# Substitutions in a minibinder against a Thermococcus toprim domain-containing protein

The target was a toprim domain-containing protein from Thermococcus sp., or possibly one domain of it.

Target sequence: MYAENYKRFLELIDEVREFEGAIVVEGPRDEVALRNLGVRVEIIRLSRLPLSETALIASSFGNVMILTDFDSAGEELAGKLLRYLEGFPCRVDSKTRRELRRIVKKDIKGVEDLYRLYLKTASVSDPQWRGYNEAKKDRASPHFS

Starting binder: QLEELAEEARALIAELRRKGKSRQVRLAIAFLRIVERVIAGADGGDDDGDLTPEEMQRLLEIFFKAKAEGNKELMRMIKRLVKAEARRRRQ

This is the structural model for those sequences.
Amino acid sequence: MYAENYKRFLELIDEVREFEGAIVVEGPRDEVALRNLGVRVEIIRLSRLPLSETALIASSFGNVMILTDFDSAGEELAGKLLRYLEGFPCRVDSKTRRELRRIVKKDIKGVEDLYRLYLKTASVSDPQWRGYNEAKKDRASPHFS
Amino acid sequence: QLEELAEEARALIAELRRKGKSRQVRLAIAFLRIVERVIAGADGGDDDGDLTPEEMQRLLEIFFKAKAEGNKELMRMIKRLVKAEARRRRQ
């Protein structure tokens, strides 16, 4: 990720963390990553139901954020889910995913990697945070590169 | 709670019957039957109170038919049931 995008990336992570409603992801590893980032709202996984039924469930929370993976398959799922959600009375955030994808698609392909990218980016942007993360992870090295 | 939702559905059915809205009455009855099945399953003390894939598909169908009829109250009740189910399964 280019250094010019570090601030915007952290801002987008804050937007995800502060979202009020339901967030739709592809799988359980994506949910774990978002929980590690501090997301506390309902997370709905796509793999359990047809998209039309997923849209009904997600719409019941009033506000819906689409956070499918950043590869071409995830882009296609996001578009399909958005089309179904437009049939329901709810507000949809599809912009946050689009901005994240633009910034991170050369570094990671999926939402499951957002927490690791966040820690790496935060450590580069804040020397105090960098020292903290090094001490916390002394038993096992993070898998970066 | 689900029991309150069932009472609201019964009140809606009565109102729709007084207004002669027979298509909407049938939709509201179909919805109420699902709510009553879920309540009865929950009393059994197992996961029989979970919405089945068939029931989810029926709720989707009822929802869009209610939207076509302009019945926002029935749409809202369906969303309440689905939200309660999603939260319960997360535990």

All structures and outcomes here are computed predictions, untested by experiment.

## Binder helices 3 and 4

In design 1, with binder Gln57 to Leu, Phe63 to Tyr and Phe64 to Gln introduced, predicted affinity fell below that of the starting binder, the initial reference. Neither could be placed reliably on the target, so no contacts explained these helix 3 substitutions.

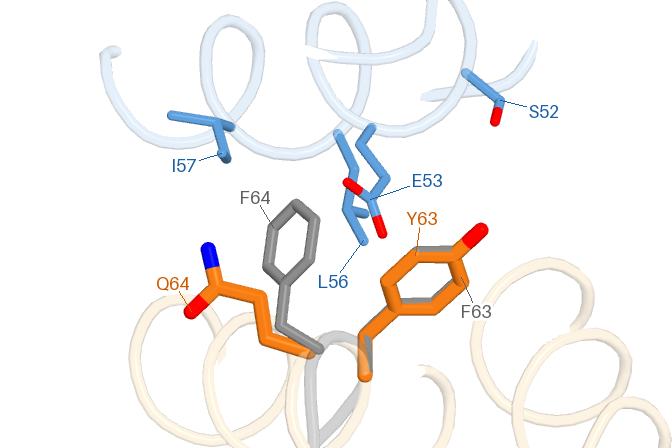
Phe63 to Tyr and Phe64 to Gln, with old side chains gray, new ones orange, and target Ser52, Glu53, Leu56 and Ile57 blue. These views use one predicted model apiece and draw its polar contacts as dashes; the description keeps to bonds found in a majority of the models.

Design 2 evaluated Leu60 to Arg and Lys83 to Gly, which hurt modelled binding. Helix 3 gained a charge and helix 4 lost one, but their placement remained uncertain.

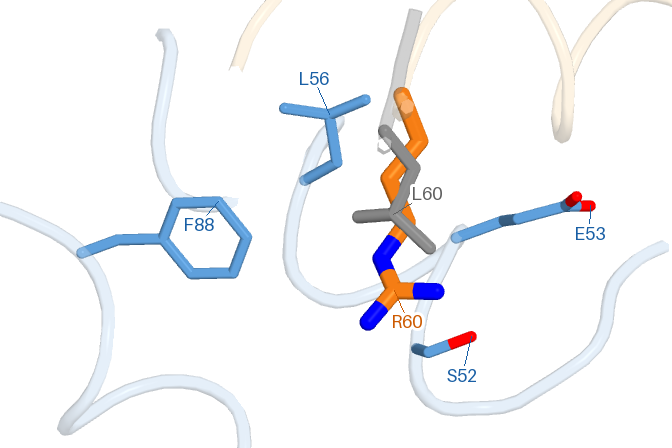
Leu60 to Arg, with target Ser52, Glu53, Leu56 and Phe88.

Design 3, the Leu60 to Phe, Lys67 to Ser and Lys79 to Ala variant, was a weaker predicted binder than the reference. It shed two positive charges, with no dependable structure to explain the decline.

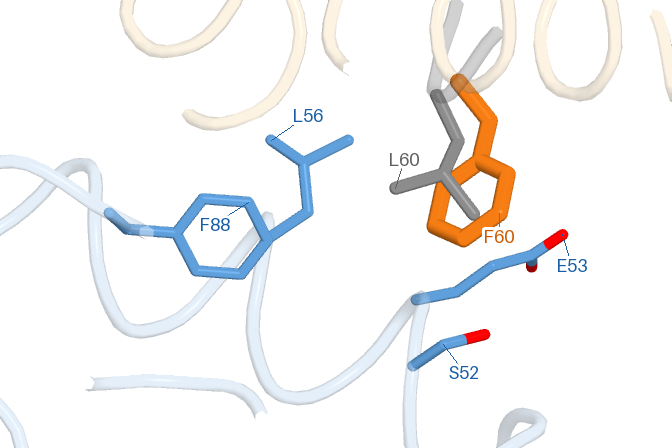
Leu60 to Phe, with target Ser52, Glu53, Leu56 and Phe88.

Once Leu81 to Phe and Ala86 to Val were made in design 4, the computed interaction was about the same. Extra hydrophobic bulk on helix 4 produced no defined binding mode, and the reference stayed.

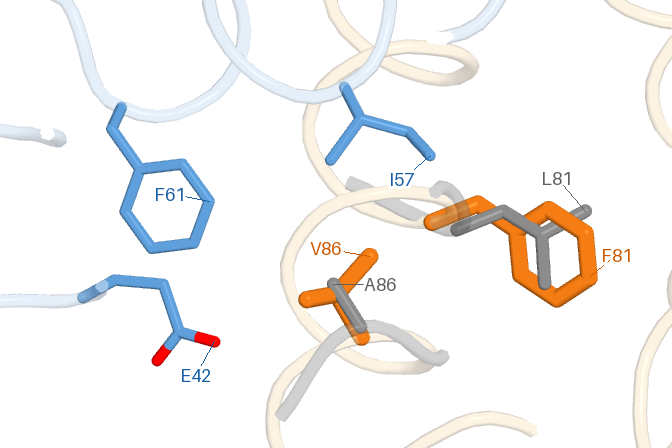
Ala86 to Val and Leu81 to Phe, with target Glu42, Ile57 and Phe61.

With Met56 to Arg and Phe64 to Asn introduced in design 5, expected affinity fell. Two hydrophobic side chains on helix 3 became polar, but their contacts could not be assigned.

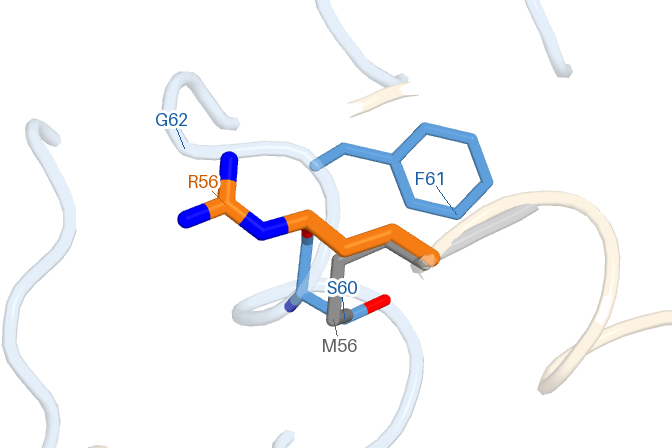
Met56 to Arg, with target Ser60, Phe61 and Gly62.

Design 6 evaluated Arg76 to Lys and Lys79 to Gln, which greatly helped predicted binding and gave the first well-defined complex. On helix 4, Gln79 hydrogen-bonded to target Ser59 and rested against target Ser60 and Pro89, while Lys76 made no lasting contact. A neutral amide may suit those serines, although neither substitution was tested alone. This became the reference.

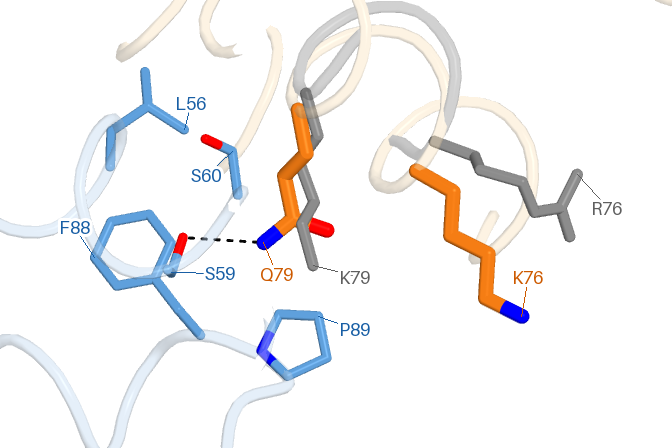
Lys79 to Gln and Arg76 to Lys, with target Ser59, Ser60 and Pro89.

## Around target Glu53 and Phe61

Design 7, the Asp46 to Thr, Gln57 to His and Leu60 to Tyr variant, was a stronger predicted binder and became the reference. Gln57 had only grazed target Glu53, whereas His57 lay against it and formed a hydrogen bond. Tyr60 kept leucine's contacts with target Ser52, Leu56 and Phe88 and also reached Glu53. Thr46, in a loop, made no steady contact, so the helix 3 pair seemed the likelier cause.

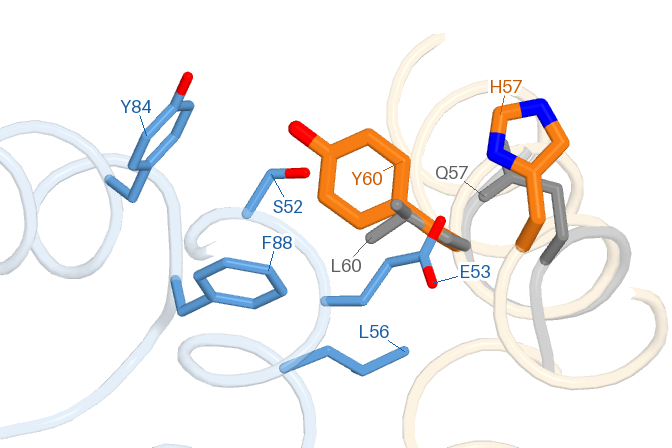
Leu60 to Tyr and Gln57 to His, with target Ser52, Glu53, Leu56 and Phe88.

Once Met56 to Leu, Lys72 to Thr and Arg87 to Leu were made in design 8, the modelled interaction was strengthened. Binder Leu56 retained target Leu49 and Ile57 and added Glu53. Leu87 replaced arginine against target Phe61, plausibly a better hydrophobic match, while Thr72 stayed uninvolved. Although Tyr60 lost target Glu53 and Gln79 lost its hydrogen bond, this became the reference.

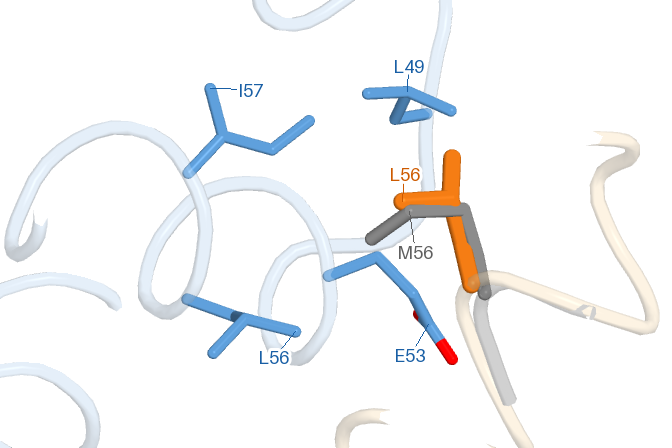
Met56 to Leu, with target Leu49, Glu53, Leu56 and Ile57.

With Tyr60 to Leu, Lys83 to Met and Leu87 to Asp introduced in design 9, predicted affinity fell sharply and the complex became ill-defined. Lys83 and Leu87 had both touched target Phe61, whose ring would probably be a poor neighbor for aspartate.

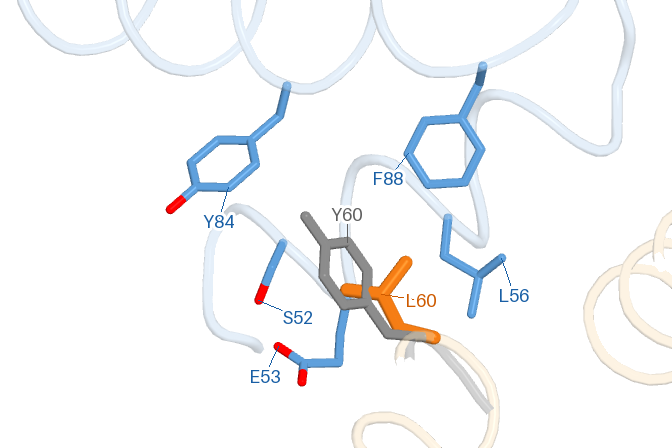
Tyr60 to Leu, with target Ser52, Leu56 and Phe88.

## Target Glu42 and the Phe88 loop

Design 10 evaluated Lys67 to Asp, Lys83 to Leu and Arg90 to Ser, which badly hurt computed binding and left no reliable placement. In the reference, Lys67 hydrogen-bonded to the backbone of target Gly87, and Arg90 formed a salt bridge with target Glu42. Removing these positive side chains may have released both helices.

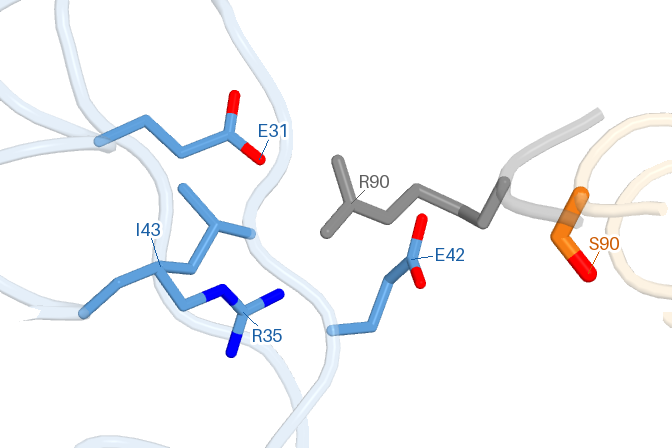
Arg90 to Ser, with target Glu31, Arg35, Glu42 and Ile43.

Design 11, the Glu7 to Ala, Tyr60 to Leu and Phe63 to Tyr variant, was a weaker predicted binder than the reference. Position 7 lay outside the interface, and Leu60 kept tyrosine's partners with a smaller side chain. Tyr63 retained target Leu56 and Phe88 but lost Pro89, perhaps because its hydroxyl suited that nonpolar patch poorly.

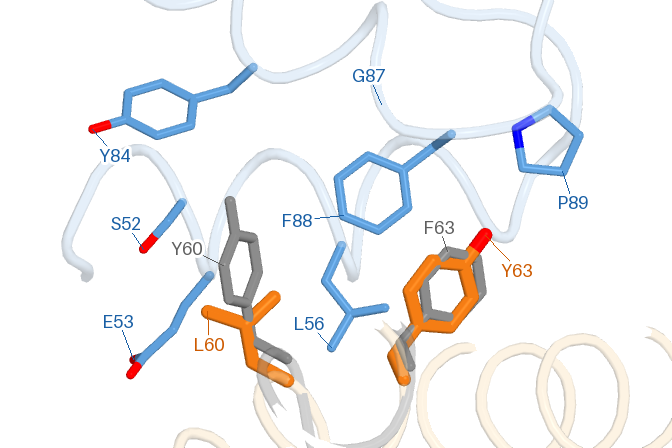
Tyr60 to Leu and Phe63 to Tyr, with target Ser52, Leu56, Phe88 and Pro89.

Once Tyr60 to Ser, Ala86 to Val and Arg90 to Gln were made in design 12, the modelled interaction was severely undermined. The short Ser60 only brushed the target helix and lost target Phe88. Gln90 still touched target Glu42 but could not form the salt bridge, while Val86 kept alanine's contact with target Phe61. Lost packing and charge pairing could both have contributed.

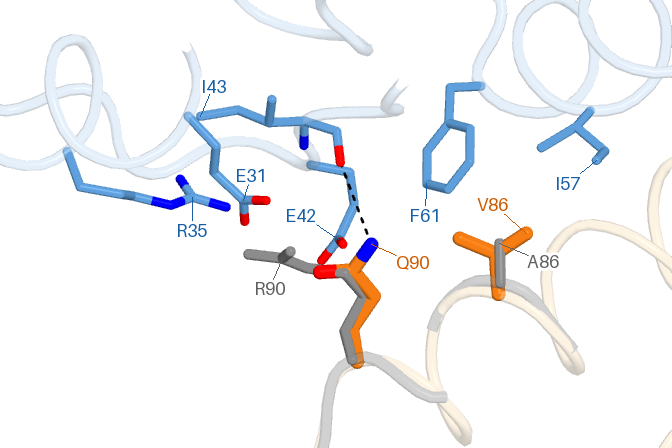
Arg90 to Gln and Ala86 to Val, with target Glu42, Ile57 and Phe61.

With Leu56 to Ile, Phe63 to Lys and Leu87 to Val introduced in design 13, expected affinity dropped steeply, and no trustworthy arrangement remained. Lysine put a charge where phenylalanine had met nonpolar target residues, and the two beta-branched replacements may have strained their helices.

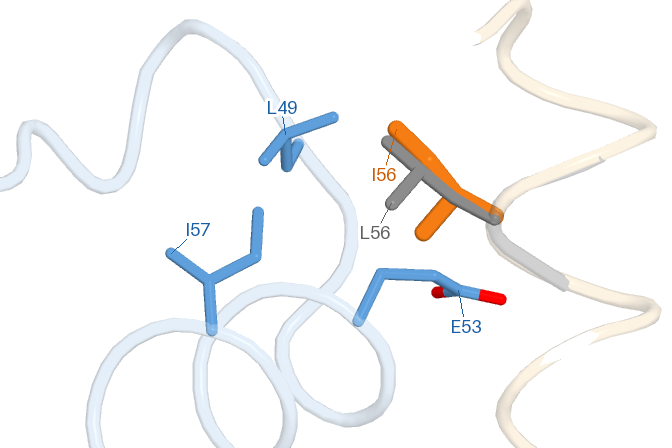
Binder Leu56 to Ile, with target Leu49, Glu53 and Ile57.

## Along target Ser60 and Phe61

Design 14 evaluated Lys83 to Gly, Ala86 to Tyr and Arg90 to Lys, which neither helped nor hurt predicted binding. Gly83 lost target Phe61 and scarcely reached Ser60. Tyr86 packed more broadly and hydrogen-bonded to target Glu42 and the Ile43 backbone, while Lys90 formed salt bridges with target Glu31 and Glu42. Gains and losses may have cancelled, and the reference was retained.

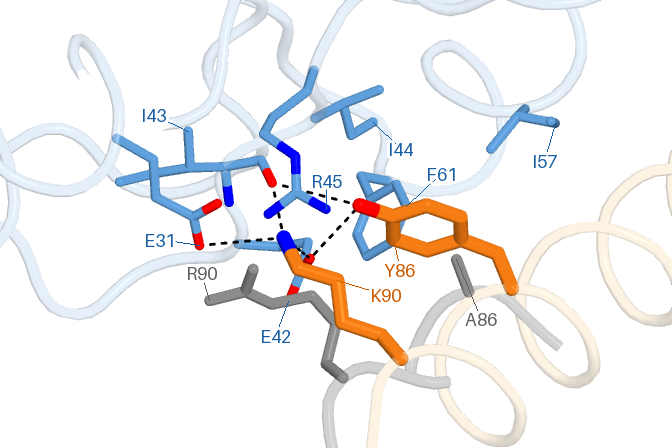
Arg90 to Lys and Ala86 to Tyr, with target Glu31, Glu42, Ile43 and Phe61.

Design 15, the Tyr60 to His and Lys83 to Ser variant, was a far weaker predicted binder, with no settled position on the target. Since design 14 had tolerated glycine at 83, the smaller, more polar ring at 60 was the likelier cause, though that earlier loss may have been compensated.

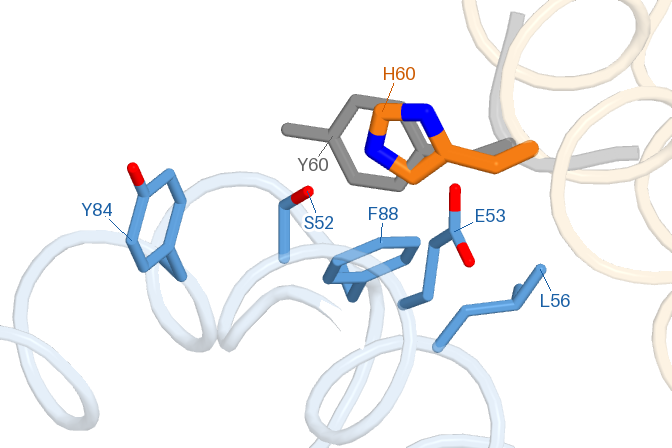
Tyr60 to His, with target Ser52, Leu56 and Phe88.

Once Gln79 to Arg and Ala86 to Ile were made in design 16, the computed interaction was undermined. Arg79 added hydrogen bonds to the backbone of target Ser59 and Pro89, and Ile86 reached target Glu42 and Ile57 as well as Phe61. These added contacts did not explain the decline.

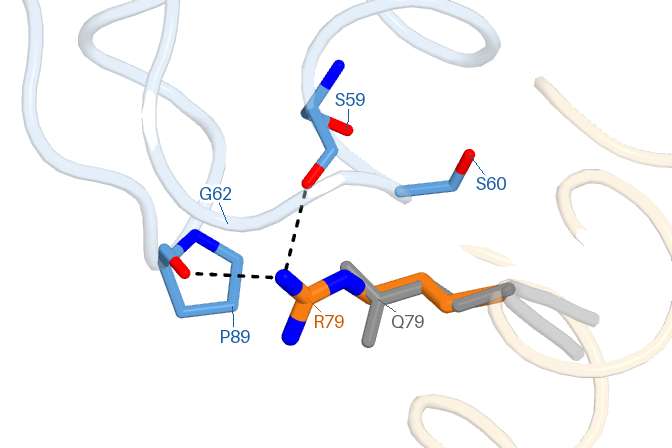
Gln79 to Arg, with target Ser59, Ser60, Gly62 and Pro89.

## The aromatic face of binder helix 3

With Phe63 to Tyr, Gln79 to Pro and Leu87 to Lys introduced in design 17, predicted affinity fell sharply. Tyr63 lost target Leu56 and Pro89, keeping only Phe88. Pro79 and Lys87 still met target Ser60 and Phe61, respectively, but proline lacks a backbone amide hydrogen and may have destabilized helix 4.

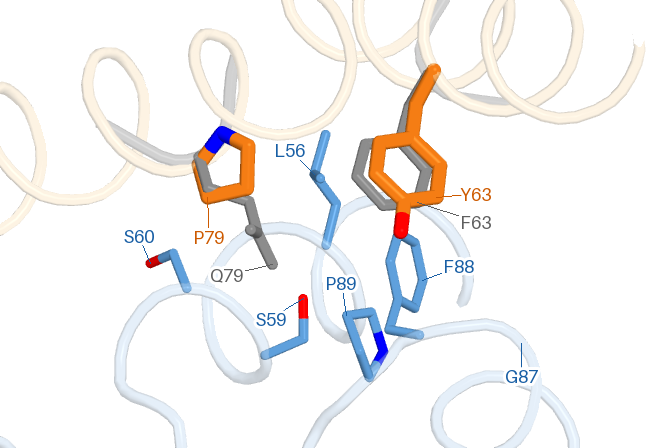
Phe63 to Tyr and Gln79 to Pro, with target Leu56, Ser60, Phe88 and Pro89.

Design 18 evaluated Phe63 to Ala and Phe64 to Met, which left modelled binding about level and were not kept. Ala63 gave up nearly all of phenylalanine's contacts, and Met64 held target Phe88 but lost Gly87. Binder Met75 and Ile78 newly met target Phe88 and Leu56, respectively, possibly compensating.

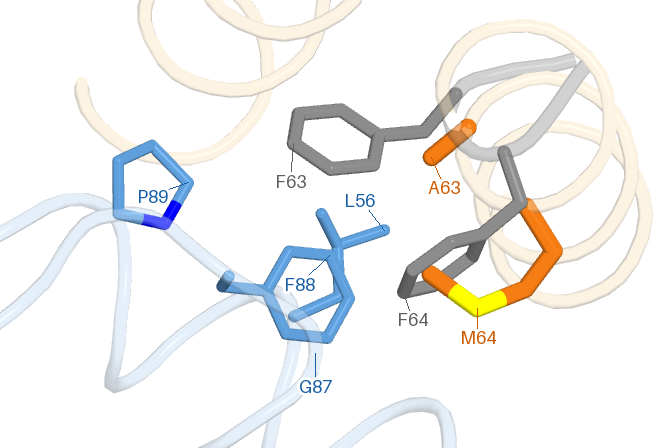
Phe63 to Ala and Phe64 to Met, with target Leu56, Gly87, Phe88 and Pro89.

Design 19, the Leu59 to Phe, Tyr60 to Met and Phe64 to Asn variant, was a far weaker predicted binder than the reference. Position 59 still only skimmed target Leu56, and Met60 kept tyrosine's partners. Asn64 lost target Gly87 and Phe88, suggesting that this loop preferred a larger, nonpolar neighbor.

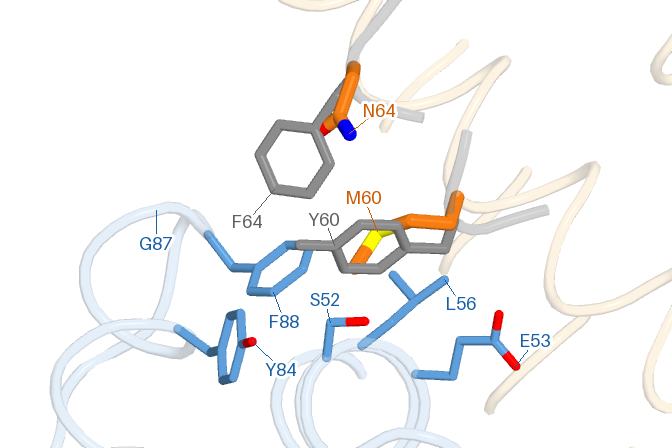
Tyr60 to Met and Phe64 to Asn, with target Ser52, Leu56, Gly87 and Phe88.

## The whole interface

Design 8 was the best overall, with far stronger predicted binding than the start. It carried the substitutions of designs 6, 7 and 8.

Final binder: QLEELAEEARALIAELRRKGKSRQVRLAIAFLRIVERVIAGADGGTDDGDLTPEELHRLYEIFFKAKAEGNTELMKMIQRLVKAEALRRRQ

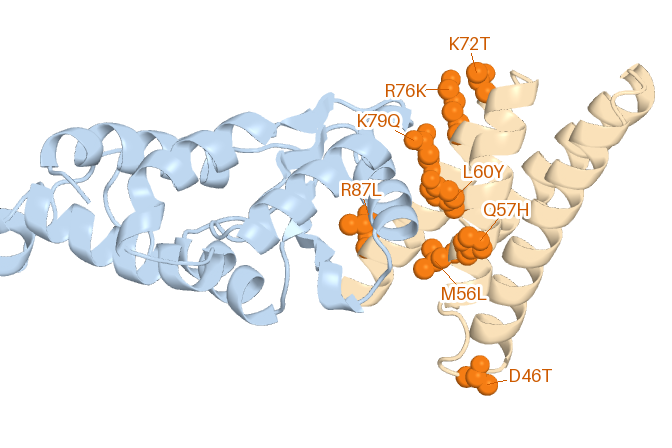
The final complex, with the target pale blue, the binder pale orange and side chains that differ from the start as orange spheres.

The predictions favored a largely hydrophobic face on binder helices 3 and 4, edged by polar contacts, although no substitution was tested alone. On helix 3, that meant leucine at 56 against target Leu49 and Ile57, a hydrogen-bonding histidine at 57 for target Glu53, and tyrosine at 60 against target Ser52, Leu56 and Phe88. Nonpolar residues at 63 and 64, with Lys67, met the target's Phe88 loop.

On helix 4, they favored glutamine at 79 beside target Ser60, Val82 against target Leu56 and Ile57, packing from Lys83, Ala86 and Leu87 around target Phe61, and a positive side chain at 90 for target Glu42.

They disfavored designs that replaced Tyr60, neutralized position 90, or put tyrosine or lysine at 63, an amide at 64, proline or arginine at 79, or aspartate at 87. Extra contacts alone did not ensure stronger predicted binding.